The target is the ribonuclease VapC from Xanthobacter tagetidis: MFIDASALVAILNEEPEALLFLRLIEEACLPVTSPVATFETVLAVMRITGWDAGAAQDFVTELLAMLGIAQEPVTPAIASEAVSAFARFGKGRHPAALNLGDCFAYGAARTLGAALLFTGDDFSRTDIARP

The starting design is an 89-residue minibinder: DDEKKDKKKDLWEARKMLIIIIRAFRRNDPDEIDKLFEFMEEMIEEYKDNEELRWFFKRALRLLMMFKEHFGESTDDFFDDFDEEAEEE

Co-folded model of the target and the binder:
Amino acid sequence: MFIDASALVAILNEEPEALLFLRLIEEACLPVTSPVATFETVLAVMRITGWDAGAAQDFVTELLAMLGIAQEPVTPAIASEAVSAFARFGKGRHPAALNLGDCFAYGAARTLGAALLFTGDDFSRTDIARP
Amino acid sequence: DDEKKDKKKDLWEARKMLIIIIRAFRRNDPDEIDKLFEFMEEMIEEYKDNEELRWFFKRALRLLMMFKEHFGESTDDFFDDFDEEAEEE
């Protein structure tokens, strides 16, 4: 299971899916995210708290550890899948309107053969497998 | 294995407390933060023989300390937008 930043932000914002996402992460055999999704989550924490980048990064590090989420490195293969995702579903090309972070989450999930844990309408308008 | 299943259930219950911690942060409620801090200290002592739970509660305490350090003097909105930088994702 690949954890998109939107799922982590949903937990942080107490969205209706927050408890479901916590359960899915707990039940997952190998929950992973990426440095790109971590970066996006740090930016969201900075916006939510007003903290500097160092404090926000420390918070996200602790959050990932407490959730048992490992990080998958961004490889050239993942970047290639991200480019393909942009070509098919990218902002300005498709109603899904995937941005840079979305394309990398899509590319990572495709490369790993993993379902994507997410919220919002962007990924729902793609062919990505859900948990 | 009942022992492994019980440990996973206990960790799940502890992980649900993240929602309570997040709620206290979002409400900017120093009294609730102080209550959670004391509760995590009690849980660390109560579960000192359970490595996974003790580790989890120590991390929760660290989160609460980060919050107190950055918001102990300020009571301003924690969720004010600070520009559109968050849209870059």

The binder lays its first and third helices across a largely helical face of the target. There, the target's Leu12, Leu19, Leu22, Trp51, Phe59 and Met66 offer nonpolar surface, interspersed with the charges of Glu14, Arg23, Glu26 and Glu62. Every structure and outcome here comes from computer prediction, with no laboratory measurement behind it.

Q: What does the swap I19L, in the binder's first helix, do to the starting design?

A: The mutant is expected to be a stronger binder and becomes the current lead. Binder Ile19 touches the target's Glu14 and Leu22, whereas leucine lies against its Leu19 and Leu22, plausibly a better match for a nonpolar side chain. The pose also shifts, so the benefit may not be purely local.

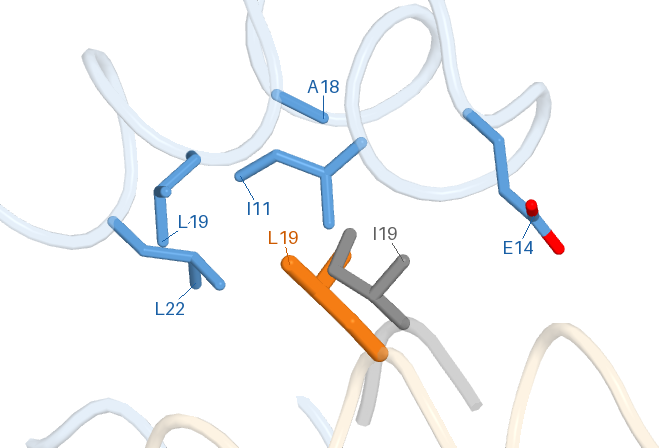
I19L near the target's Glu14, Leu19 and Leu22, with the old side chain gray, the new one orange and target residues blue. Here and below, any dashes link polar atoms that lie close in one sampled model; the text follows the consensus of the predictions, so the two can differ.

Q: What about G72K and S74R, in the loop after the third helix?

A: A stronger binder is predicted, and both swaps are kept. Neither original residue steadily touches the target, nor does Lys72. The long Arg74 reaches target Thr49 and hydrogen-bonds to its backbone, a possible source of the gain, though it is not tested alone.

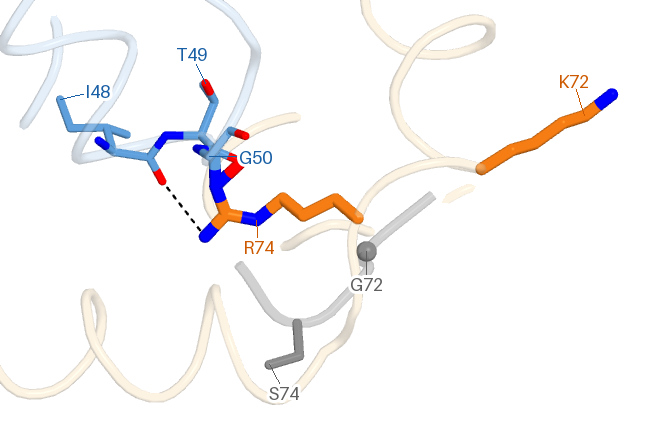
S74R and G72K near the target's Ile48, Thr49 and Gly50, with the old binder laid onto the new pose.

Q: How do F25L and F67I, one on each contacting helix, fare?

A: This pair is expected to bind more strongly and joins the current lead. Binder Phe25 touches only target Thr49, while leucine also reaches Trp51 and Phe59. Binder Ile67 keeps its predecessor's contacts with those same target rings. Smaller aliphatic side chains may fit this aromatic patch more easily.

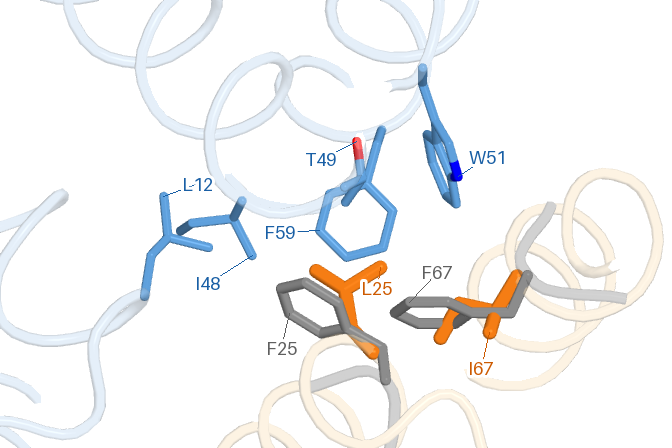
F25L and F67I beside the target's Thr49, Trp51 and Phe59.

Q: What follows from L25T with M66Y?

A: Predicted binding is far weaker, so the current lead stays. The short, polar Thr25 retains target Trp51 but loses Thr49 and Phe59. In the third helix, binder Met66 spans the target's Asp58, Phe59 and Glu62, and tyrosine lets go of Phe59. Uncovering that ring from both sides probably hurts.

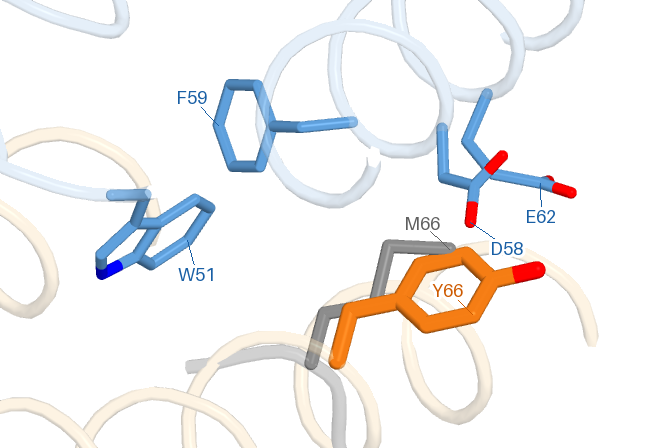
M66Y beside the target's Asp58, Phe59 and Glu62.

Q: And I22S with M66I?

A: The mutant is expected to be a weaker binder and is set aside. In the first helix, Ile22 covers the target's Ile11 and Leu12, but little serine reaches only Leu12. Binder Ile66 trades target Glu62 for Trp51, and binder Arg26 loses its hydrogen bond to target Asn13. Either swap could be responsible.

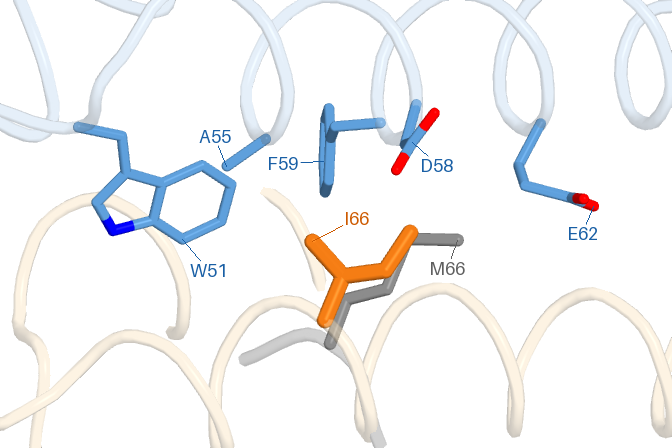
M66I among the target's Trp51, Asp58, Phe59 and Glu62.

Q: What happens with I22F and R59K?

A: Predicted binding hardly moves, and the current lead is unchanged. Binder Phe22 keeps the target's Ile11 and Leu12 and adds its Phe59 and Leu63. In the third helix, Lys59 preserves arginine's salt bridge to target Glu62. Losses elsewhere, including binder Arg26's hydrogen bond to target Asn13, may offset the extra packing.

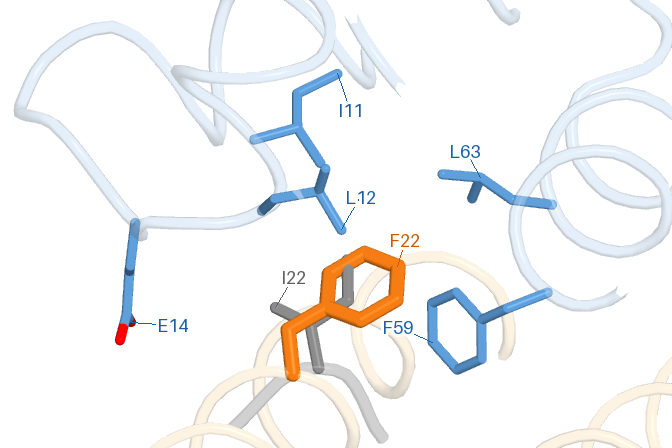
I22F beside the target's Ile11, Leu12, Phe59 and Leu63.

Q: Where do W12E and R15I, early in the first helix, take the design?

A: They give what is expected to be a weaker binder, and neither is kept. Binder Trp12 covers the target's Leu19, Leu22, Arg23 and Glu26, while glutamate meets only Arg23, through a salt bridge. Binder Ile15 adds target Leu22 and Arg23 to arginine's contact with Glu26. The pose shifts too, making the cause hard to place.

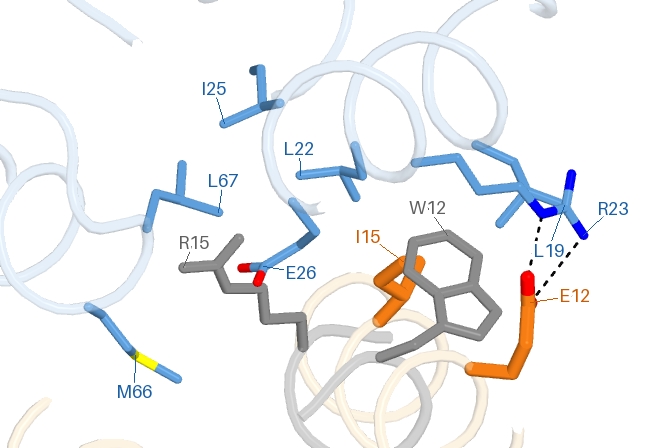
R15I and W12E near the target's Leu19, Leu22, Arg23 and Glu26.

Q: How does the third helix take R62N and M66P?

A: A far weaker binder is predicted, leaving the current lead in place. Binder Asn62 still touches target Glu62, as arginine does, but Pro66 has none of methionine's steady contacts. Proline also lacks the backbone NH that helical hydrogen bonding uses, making it the likelier culprit.

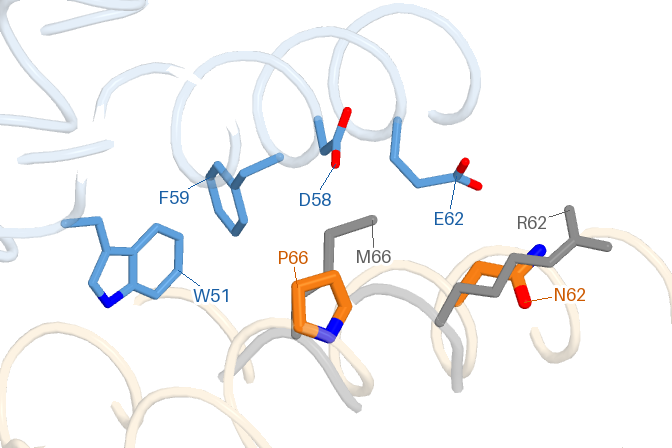
M66P and R62N near the target's Asp58, Phe59 and Glu62.

Q: What comes of combining R26K, R62W, L63V and H70L?

A: The mutant is expected to bind far more weakly and is dropped. Binder Lys26 keeps a salt bridge to target Glu14 and hydrogen-bonds to Asn13's backbone, but lacks arginine's packing on both. Binder Trp62 still touches target Glu62, while binder Val63 loses target Met66 and binder Leu70 loses target Ala55. Several small losses may add up.

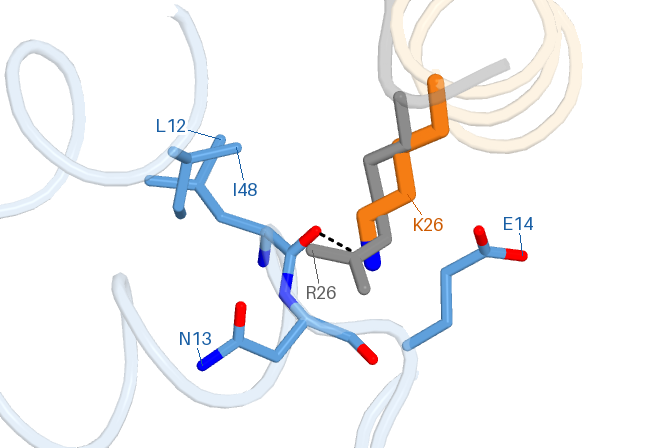
R26K beside the target's Asn13 and Glu14.

Q: What does F56R, in the third helix, do alone?

A: It weakens predicted binding, so the current lead stands. Binder Phe56 rests on target Met66, and arginine gives that up for a salt bridge to target Glu26, which binder Trp12 stops touching. In these surroundings, the charge pair apparently does not repay the lost packing.

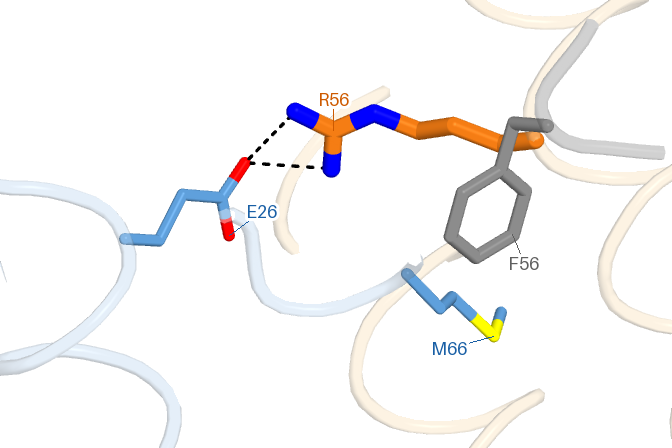
F56R near the target's Glu26 and Met66.

Q: How about the aromatic exchanges W12Y and H70F?

A: The result is expected to be a far weaker binder, and both are discarded. Binder Tyr12 keeps the target's Arg23 and Glu26 but misses Leu19 and Leu22. Binder Phe70 touches target Trp51 and Ala55, just as histidine does. These contacts do not readily explain so large a drop.

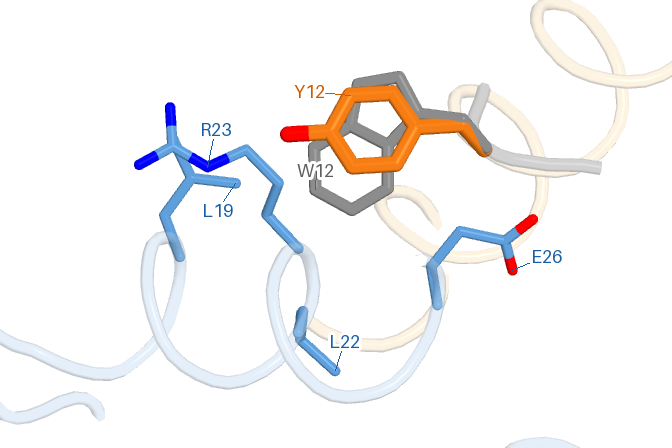
W12Y near the target's Leu19, Leu22, Arg23 and Glu26.

Q: What is the effect of R15V and L18T in the first helix?

A: Stronger binding is predicted, and this mutant becomes the current lead. Binder Val15 keeps target Glu26 and adds Leu22. Binder Thr18 retains the target's Met66 and Leu67 while exchanging its Leu63 for Leu22. The smaller side chains may let the helix settle, since binder Ile21 now reaches target Met66 and binder Ile22 reaches target Phe59.

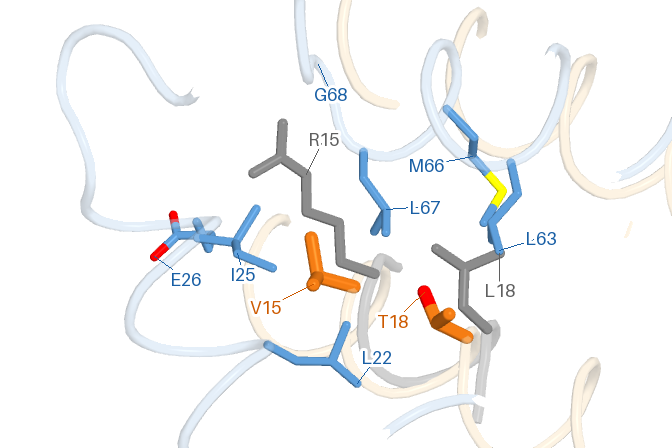
L18T and R15V near the target's Leu22, Glu26, Met66 and Leu67.

Q: What does the charge reversal R26E do?

A: This mutant is expected to be a far weaker binder and is not kept. Binder Arg26 hydrogen-bonds to target Asn13 and the backbone of Leu12, and forms a salt bridge with Glu14. Glutamate loses those bonds and sets a negative charge beside Glu14. Lost bonding and repulsion probably both matter.

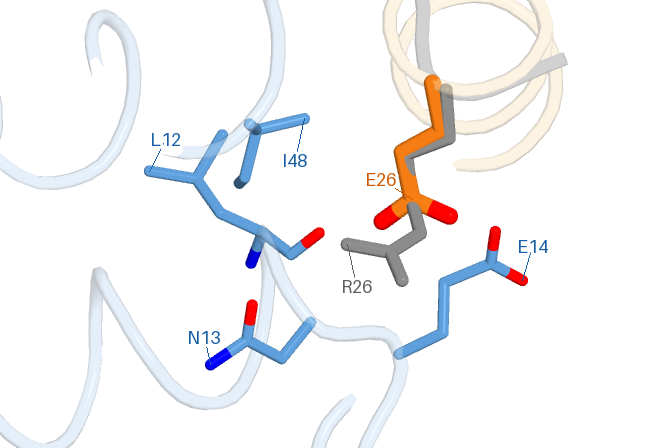
R26E beside the target's Leu12, Asn13 and Glu14.

Q: And R26N together with L63I?

A: Predicted binding weakens, and the current lead holds. Binder Asn26 preserves the hydrogen bond to target Leu12's backbone, but neither the Asn13 bond nor the Glu14 salt bridge. Binder Ile63 keeps the target's Phe59, Glu62 and Met66 but loses its Leu63. The missing positive charge is a plausible cause, though not isolated here.

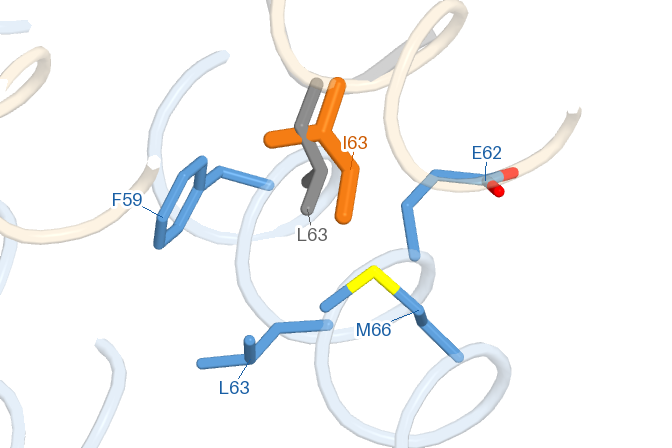
L63I among the target's Phe59, Glu62, Leu63 and Met66.

Q: What happens when L11Q, W12E, A14M and F56R come together?

A: The combination is expected to be a stronger binder, and all the swaps enter the current lead. Binder Leu11 merely touches target Glu26, whereas glutamine hydrogen-bonds to its backbone and reaches Glu27. Binder Glu12 trades tryptophan's broad packing for a salt bridge to target Arg23. Binder Met14 meets target Glu26 and Met66, where alanine has no steady contact. Binder Arg56 replaces phenylalanine's packing with a salt bridge to target Glu26 and a hydrogen bond to target Met66's backbone.

W12E and F56R each appeared in a mutant predicted to be weaker, so context seems to matter. Perhaps Met14 supplies the packing that Phe56 gives up.

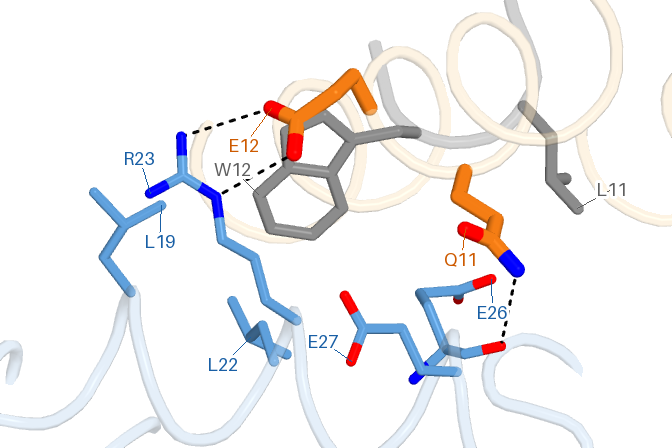
W12E and L11Q near the target's Arg23, Glu26 and Glu27.

Q: What do H70Q and E73K, at the end of the third helix and just beyond, do?

A: Expected binding stays about level, and neither swap is adopted. Binder Gln70 keeps target Trp51 but loses Ala55. Binder Lys73 forms a salt bridge to target Asp52, where glutamate has no steady contact. The changes may cancel, or both may matter little.

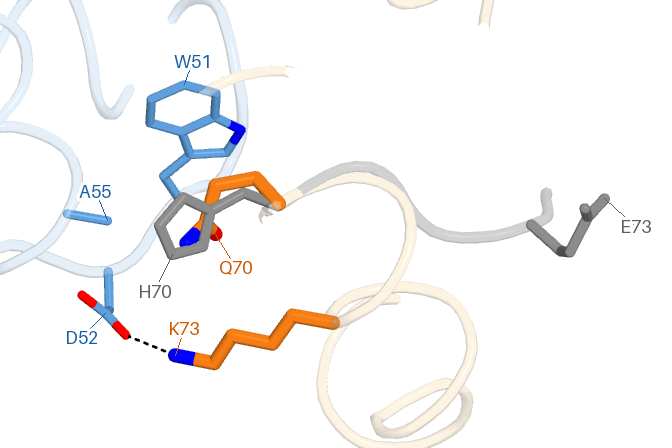
H70Q and E73K near the target's Trp51, Asp52 and Ala55.

The best design carries I19L, G72K, S74R, F25L, F67I, R15V, L18T, L11Q, W12E, A14M and F56R. It is expected to be a far stronger binder than the start, and its interface is predicted with confidence.

Its sequence is: DDEKKDKKKDQEEMVKMTLIIIRALRRNDPDEIDKLFEFMEEMIEEYKDNEELRWRFKRALRLLMMIKEHFKERTDDFFDDFDEEAEEE

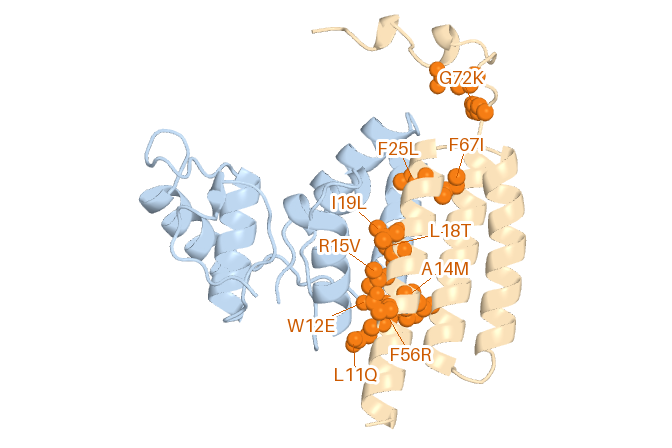
The final complex, with the target pale blue, the binder pale orange and side chains that differ from the start as orange spheres.

The predictions favor a binder that covers this target's nonpolar patches with modestly sized side chains. Binder Leu25, Leu63, Met66 and Ile67 surround target Phe59, with His70 on nearby Trp51. Binder Val15, Thr18 and Leu19 meet target Leu22, while position 22 suits a hydrophobic residue against target Ile11 and Leu12.

Around that core, the predictions favor complementary charges, most clearly binder Arg26 at target Asn13 and Glu14, along with a positive residue at binder position 59 facing target Glu62. Binder Glu12 and Arg56, paired with target Arg23 and Glu26, are favored only as part of a set with Gln11 and Met14.

They argue against a negative charge at binder position 26, and against assuming that a new salt bridge will repay lost packing. More tentatively, since these swaps never came alone, they disfavor small polar residues at binder positions 22 and 25 and replacing the binder's Met66 with tyrosine, isoleucine or proline.